Fitting a nanobody to a helical patch on a Chloroflexota protein

The surface covered by the nanobody was mostly helical. It combined a hydrophobic patch of methionine, leucine and aromatic side chains with acidic residues on the nearby helices and a connecting loop. It belonged to a mycothiol-dependent maleylpyruvate isomerase metal-binding domain-containing protein from Chloroflexota.

Target sequence: MSDQDIRETYLEAGEYFASVVDQVDIDGWDEPALGEWCVRDLTGHTYRSFTTVLSYSDKPAEKVELWRPVDFFLKAFESLADPKMVAERGRAAGLEIIDDPRMMVRGFAMYVKNKLEELSDDHVMGTPVGGMRLIDYLPTRTFELIIHTMDLAKAVGVDSAPPDRGMETTLGILGQIALYRGWAPSLVLAATGRGVLPDSFSVLG

Starting nanobody (VHH, 112 residues): EVQLVESGGGLVQAGGSLRLSCVASGIISDDTYLAWYRQPPGNERDWVATITRYLPFYADSVKGRFTVSRDNAKNTLYLQMNSLEPEDTATYYCWDRTRRIWGQGTLVTVSS

The two are predicted to dock like this:
Amino acid sequence: MSDQDIRETYLEAGEYFASVVDQVDIDGWDEPALGEWCVRDLTGHTYRSFTTVLSYSDKPAEKVELWRPVDFFLKAFESLADPKMVAERGRAAGLEIIDDPRMMVRGFAMYVKNKLEELSDDHVMGTPVGGMRLIDYLPTRTFELIIHTMDLAKAVGVDSAPPDRGMETTLGILGQIALYRGWAPSLVLAATGRGVLPDSFSVLG
Amino acid sequence: EVQLVESGGGLVQAGGSLRLSCVASGIISDDTYLAWYRQPPGNERDWVATITRYLPFYADSVKGRFTVSRDNAKNTLYLQMNSLEPEDTATYYCWDRTRRIWGQGTLVTVSS
């Protein structure tokens, strides 16, 4: 996938997210969505895939430490992956989106699109787990946008298909995580009809 | 404990302007999520404006007339209200969403 295709795929995933958010009923924001999160919390967590592009680009790192999109997740899993802290970050982000989540999501989608036009692919993002090029960071955000928009669509009863390029990116990262965690053979056998996965299986843990 | 104190409310003629202030007793930074709400007489509290690190957002009813801003050095949130209408009559509250703290409110009355 070319660098321009990576940028377009991220923006398509952002539009998919915005389009599902547009369909949430005005009374639906406080309904249960995912685990301890309501729809508002899940939306808040998901829109961080826009706001972290902004904030991490504003605090560039001196050097690249993570060279692949998957490296972000592998490093975050080792150093940042307390499930209770992830849940609290989503709840905190949801508190930022109180009255018109559709307006905020659309506003940030546009803002990040314009910001990306100002940034080179090689711009070194200052992420919590190390420096990453912009072009390597964006697929991590595509991954988050796709998965959590699917969660959101399911929670609110919206029939909306994820974009194919975003799904390709997501499956690729999932496969690399599965390799790292030793699940790849089981996943391949199950996906080809030659085995089963455990109940409640997740490559993410 | 952090407290929020609004000021600048009062009686104003339709078409007039007011500037509301909300002073926090604690530190405000770009990462502090701040908003204005209002409660019209006999009604529920309505969202008015929110300021984030990068963008302001406004309810449709006030867009183009109200401007939210902040001065982190003074720990203060502002609401500039122009072209006031009688429908803007309400008690205006600031909200620090990060700390889950409401201010006490300041009354704005817009006469026709």

Every structure and effect described here was predicted by computer, and none was measured. Residues are numbered sequentially along each chain, without an antibody numbering scheme. Each mutant was made from, and compared with, the best design so far, called the template.

The first mutant had proline in place of Thr52 and methionine in place of Tyr58, both in CDR2, and phenylalanine in place of Arg100 in CDR3. The old residues only grazed the target: Thr52 at Met104 and Phe108, Tyr58 at Met103, and Arg100 at Leu95. The combination was predicted to be very harmful, and the nanobody could not be placed reliably. Proline may have distorted CDR2, but no mutation was tested separately.

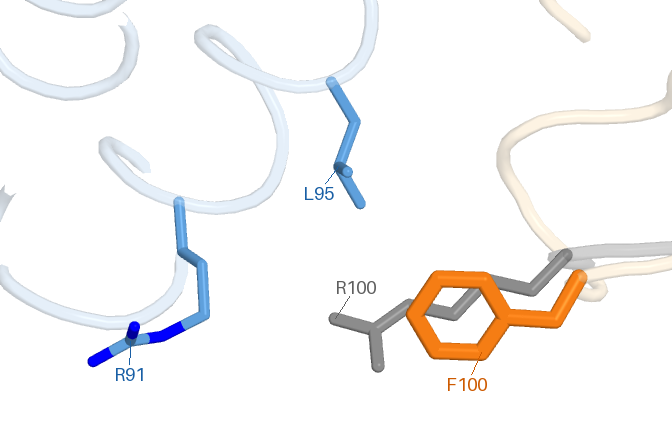
Phenylalanine in place of Arg100, overlaid on the template's pose near target Arg91 and Leu95, with the old side chain gray, the new one orange and target residues blue. Only one of the repeated predictions is pictured each time, with dashes for its possible hydrogen bonds; some don't hold up in repeat predictions, and the text doesn't count them.

The second mutant had tryptophan in place of Tyr54 in CDR2. The tyrosine lay against target Leu54, Phe108 and Tyr111 and hydrogen-bonded to target Asp58 and the backbone of Ser55. Predicted affinity was higher, and this became the template. Tryptophan gave up those hydrogen bonds but kept the packing and extended it to target Thr51 and Ser55. Its larger ring probably covered this largely hydrophobic site more completely.

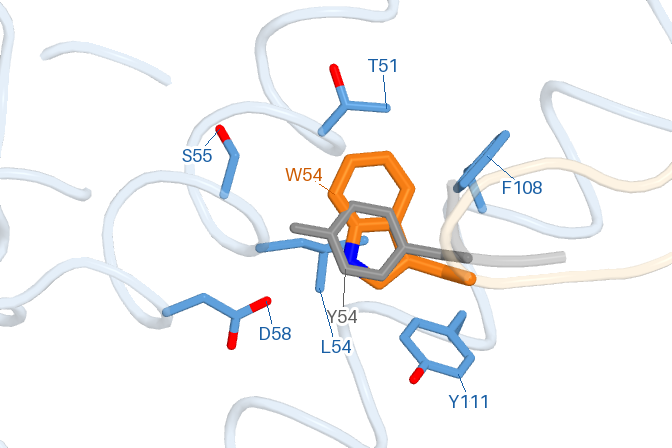
Tryptophan in place of Tyr54, among target Thr51, Leu54, Ser55, Asp58, Phe108 and Tyr111.

Next came lysine in place of Arg97 in CDR3. The arginine hydrogen-bonded to the backbone of target Leu95 and Glu96, rested on Glu96 and Ile98, and formed a salt bridge with Asp99. This mutant came out far ahead in the prediction and was carried forward. Lysine kept the hydrogen bonds and salt bridge while packing against target Glu96 and Asp99. Elsewhere, binder Trp47, Phe57 and Trp95 gained contact with target Asp100, Gly107 and Ile98, respectively. The smaller charged group may have let the surfaces settle closer together.

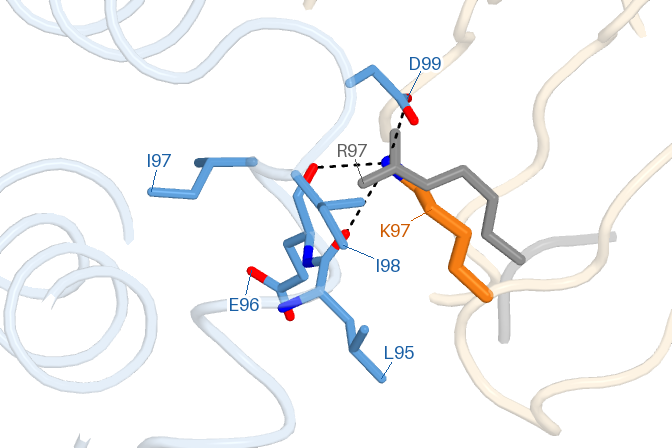
Lysine in place of Arg97, beside the target stretch from Leu95 to Asp99.

The fourth mutant put tyrosine back in place of Trp54, whose ring touched target Thr51, Leu54, Ser55, Phe108 and Tyr111. Predicted affinity was lower, so tryptophan stayed. Tyrosine recovered its hydrogen bonds, and binder Tyr33 gained one to target Glu96. However, the wider packing disappeared, along with the salt bridge from binder Arg53 to target Asp58 and the bond from binder Lys97 to the backbone of target Leu95. Again, coverage seemed to matter more than the tyrosine's hydrogen bonds.

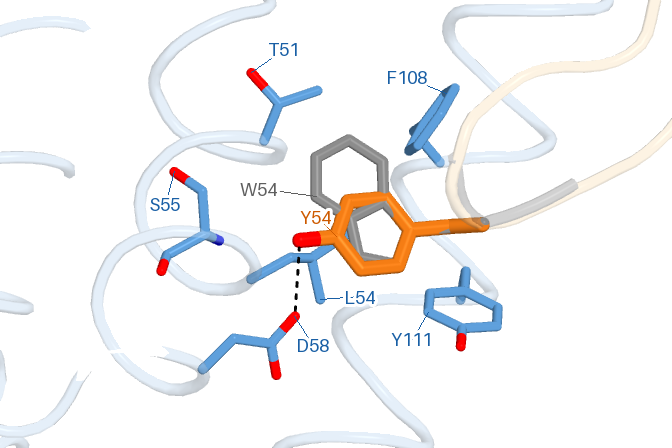
Tyrosine in place of Trp54, with target Thr51, Leu54, Ser55, Asp58, Phe108 and Tyr111.

The fifth mutant had leucine in place of Tyr33, a CDR1 residue that leaned on target Glu96. The mutation was computed to be strongly unfavorable and was dropped. Leucine still touched Glu96, but binder Tyr37, Phe57 and Trp95 lost their packing against target Asp99, Gly107 and Ile98, respectively. The tyrosine may therefore have supported the fit well beyond its own contact.

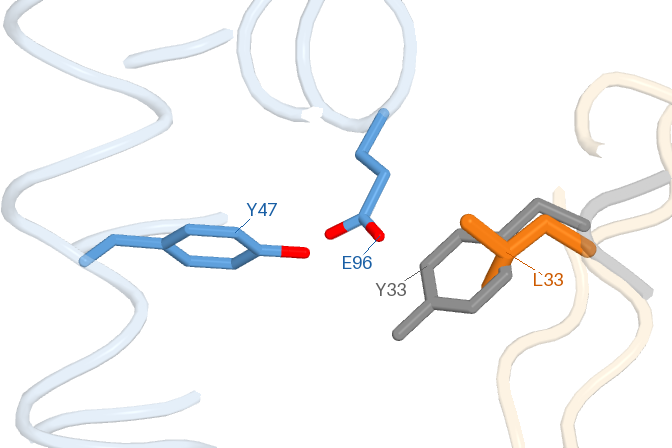
Leucine in place of Tyr33, near target Tyr47 and Glu96.

The sixth mutant had lysine in place of Arg53 in CDR2. The arginine paired with target Asp58 but also lay near the positive charge of target Lys59. The exchange was predicted to be harmless but no improvement, and the template was kept. Lysine preserved the salt bridge and avoided the close approach to Lys59, which suggested that this repulsion had cost little.

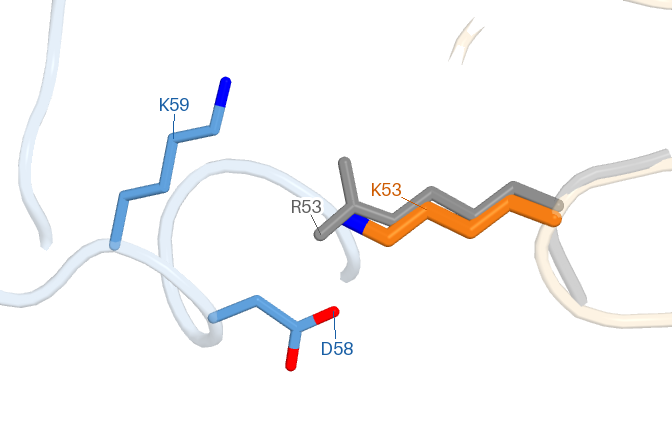
Lysine in place of Arg53, beside target Asp58 and Lys59.

Histidine was then tried in place of Tyr58, which only brushed target Met103. Predicted affinity was essentially unchanged, and tyrosine was retained. Histidine made the same glancing contact, as might be expected at the edge of an interface. Binder Trp54 gained a hydrogen bond to target Asp58, with no evident benefit.

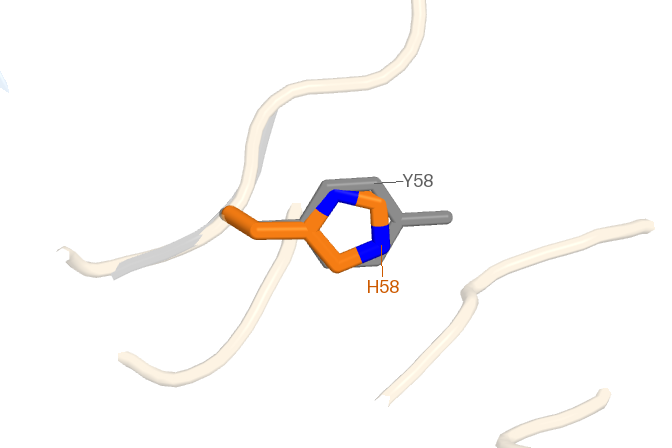
Histidine in place of Tyr58, with no target residue near enough to be drawn.

The eighth mutant had lysine in place of Arg53, tyrosine in place of Phe57 and lysine in place of Arg100. In the template, Arg53 paired with target Asp58, while Phe57 in CDR2 lay across target Met103, Met104, Gly107 and Phe108. Arg100 by now formed a salt bridge with target Glu88 and rested on Leu95. The mutant fell far behind in the prediction, with no dependable binding arrangement. Since lysine at position 53 had been tolerated alone, suspicion fell on the other mutations, particularly the hydroxyl brought into a hydrophobic site.

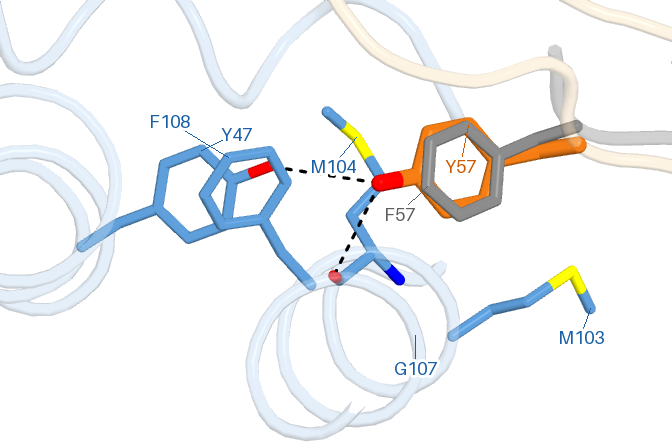
Tyrosine in place of Phe57, with target Tyr47, Met103, Met104, Gly107 and Phe108.

The ninth mutant had only serine in place of Phe57, the ring covering those same target methionines, Gly107 and Phe108. Predicted affinity was much lower, and the nanobody's position became uncertain. A small polar side chain presumably could not fill the space over the helix, where glycine left room for a ring. This single mutation marked Phe57 as a likely anchor.

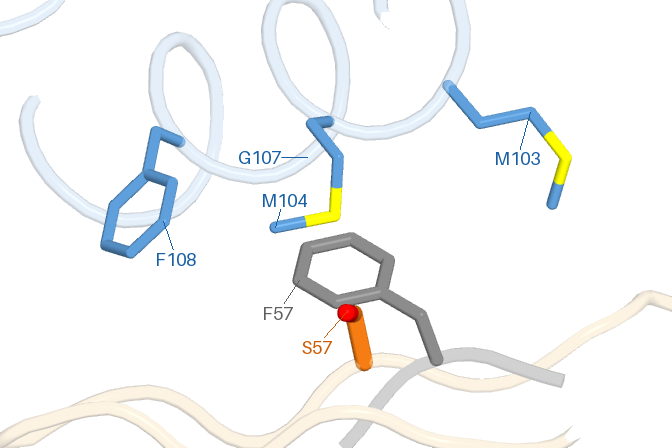
Serine in place of Phe57, facing target Met103, Met104, Gly107 and Phe108.

The tenth mutant combined phenylalanine in place of Arg53, phenylalanine in place of Leu55 and glutamine in place of Phe57, all in CDR2. Leu55 had nestled against target Gly107, Phe108 and Tyr111, sharing that helix with Phe57, while Arg53 paired with target Asp58. The set was computed to be highly unfavorable and gave no trustworthy complex. Losing the ring at position 57 could have been enough, although the missing charge or crowding at position 55 may have contributed.

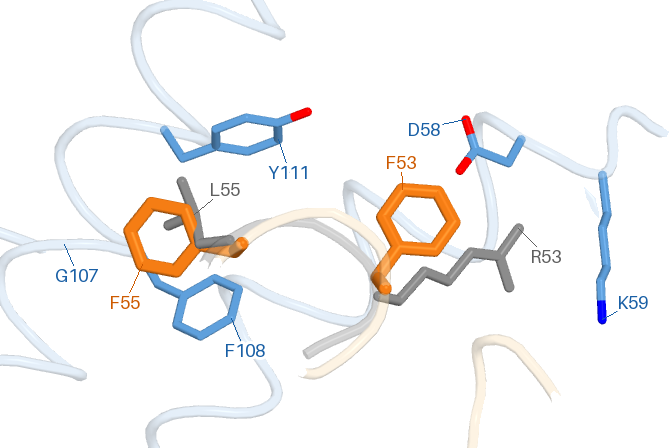
Phenylalanines in place of Leu55 and Arg53, overlaid on the template's pose near target Asp58, Lys59, Gly107, Phe108 and Tyr111.

The eleventh mutant had arginine in place of Tyr33, histidine in place of Thr50 and aspartate in place of Arg53. Tyr33 had touched target Glu96, Thr50 in CDR2 had hydrogen-bonded to target Asp99, and Arg53 had paired with target Asp58. Together the mutations were predicted to be severely harmful, and no new contacts could be assigned. Aspartate would have faced a like charge, and replacing Tyr33 had already been costly, but their shares remained unknown.

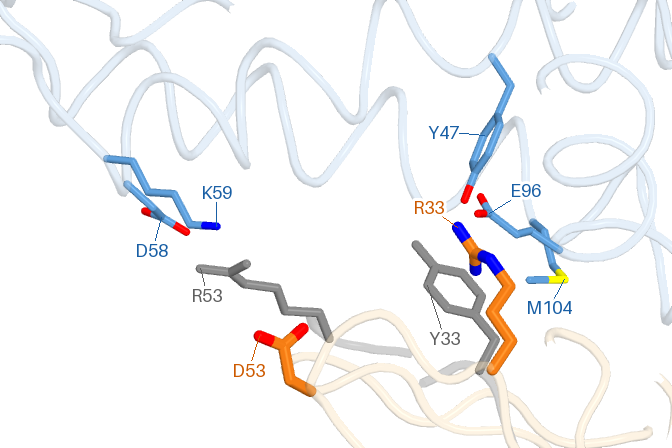
Arginine in place of Tyr33 and aspartate in place of Arg53, overlaid on the template's pose near target Tyr47, Asp58, Lys59, Glu96 and Met104.

The twelfth mutant had isoleucine in place of Thr52, glutamate in place of Leu55 and tyrosine in place of Phe57. The old residues all met at target Phe108, with Leu55 and Phe57 also covering its neighbors on the helix. This design came out far behind in the prediction and had no well-defined position on the target. A charge and a hydroxyl probably suited the hydrophobic patch poorly, since burying either means stripping away water.

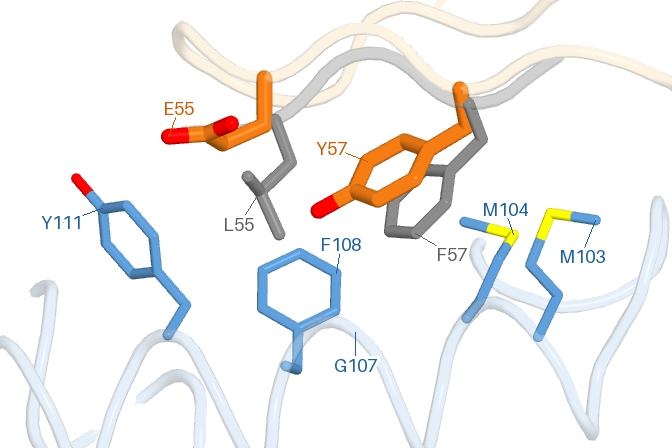
Tyrosine in place of Phe57 and glutamate in place of Leu55, overlaid on the template's pose near target Met103, Met104, Gly107, Phe108 and Tyr111.

The thirteenth mutant had leucine in place of Ile28, threonine in place of Pro56 and valine in place of Arg100. Ile28 in CDR1 and Pro56 in CDR2 had no consistent target contact, whereas Arg100 paired with target Glu88 and touched Leu95. The combination was predicted to be helpful and became the template. Valine kept the Leu95 contact without the salt bridge, and the other new residues still made no lasting contact. Binder Asp31 gained a salt bridge to target Lys59, and binder Trp54 a hydrogen bond to target Asp58. The loops may have adjusted, but the mutated residues' own contacts did not explain the gain, and none could be credited alone.

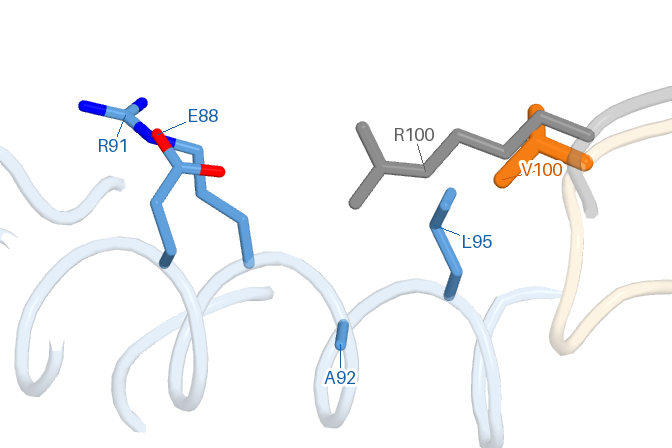
Valine in place of Arg100, near target Glu88, Arg91, Ala92 and Leu95.

The fourteenth mutant had phenylalanine in place of Tyr33, proline in place of Ala35 and tryptophan in place of Phe57. Tyr33 now hydrogen-bonded to target Tyr47 besides touching Glu96, Ala35 in CDR1 grazed target Asp99, and Phe57 covered target Met103, Met104 and Phe108. Predicted affinity was far lower. The nanobody shifted, with Phe33 against target Tyr47, Glu96, Met104 and Phe108, and Trp57 keeping its predecessor's partners. Binder Asp31 lost its salt bridge, and framework Tyr37 lost its hydrogen bond and packing with target Asp99. The missing hydroxyl, the proline or the bulkier ring could each have driven the shift.

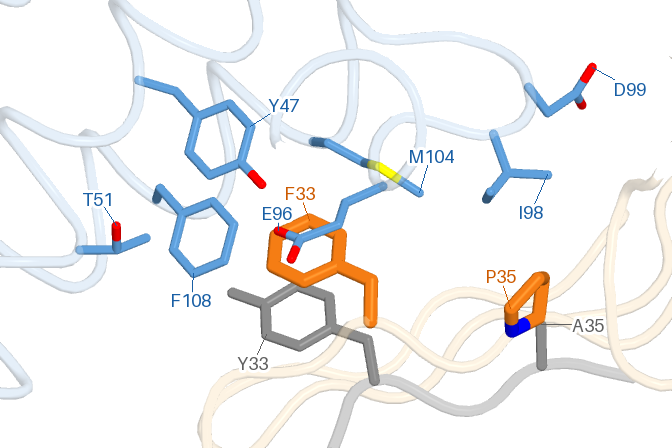
Phenylalanine in place of Tyr33 and proline in place of Ala35, with target residues including Tyr47, Glu96, Asp99, Met104 and Phe108.

The fifteenth mutant had lysine in place of Thr50, methionine in place of Trp54 and tyrosine in place of Lys97. Thr50 and Lys97 had both engaged target Asp99, the lysine also bonding to nearby backbone, while Trp54 covered the site around target Leu54 and Tyr111. The changes were computed to be very unfavorable, and no reliable complex emerged. They probably weakened the acidic and hydrophobic sides of the interface at once.

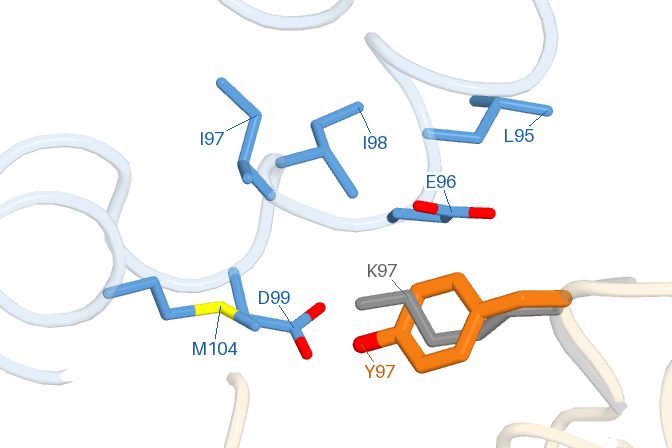
Tyrosine in place of Lys97, overlaid on the template's pose near target Leu95 to Asp99 and Met104.

The best design was therefore the thirteenth mutant, which differed from the start by Leu28, Trp54, Thr56, Lys97 and Val100. It came out far ahead of the starting nanobody in the prediction, with a confidently modelled interface.

Final sequence: EVQLVESGGGLVQAGGSLRLSCVASGILSDDTYLAWYRQPPGNERDWVATITRWLTFYADSVKGRFTVSRDNAKNTLYLQMNSLEPEDTATYYCWDKTRVIWGQGTLVTVSS

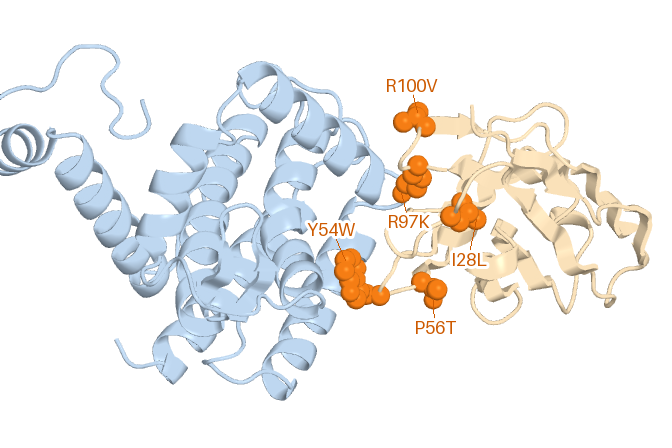
The whole final complex, with the target pale blue, the binder pale orange and side chains that differ from the start as orange spheres.

On the hydrophobic patch around target Phe108, the predictions favored a nonpolar CDR2 face: tryptophan over tyrosine at binder position 54, leucine at 55 and phenylalanine at 57. At target Asp99 they favored lysine over arginine at binder position 97, supported by hydrogen bonds from binder Tyr37, Trp47 and Thr50. They also favored keeping tyrosine at position 33. The binder's edges were more permissive, accepting arginine or lysine at 53, histidine at 58 and, alongside other mutations, valine at 100. The clearest things to avoid were serine at 57 and leucine at 33. With less certainty, because the mutations came in groups, the predictions also disfavored other polar groups on the hydrophobic patch, an acid facing target Asp58, and proline at binder position 35 or 52.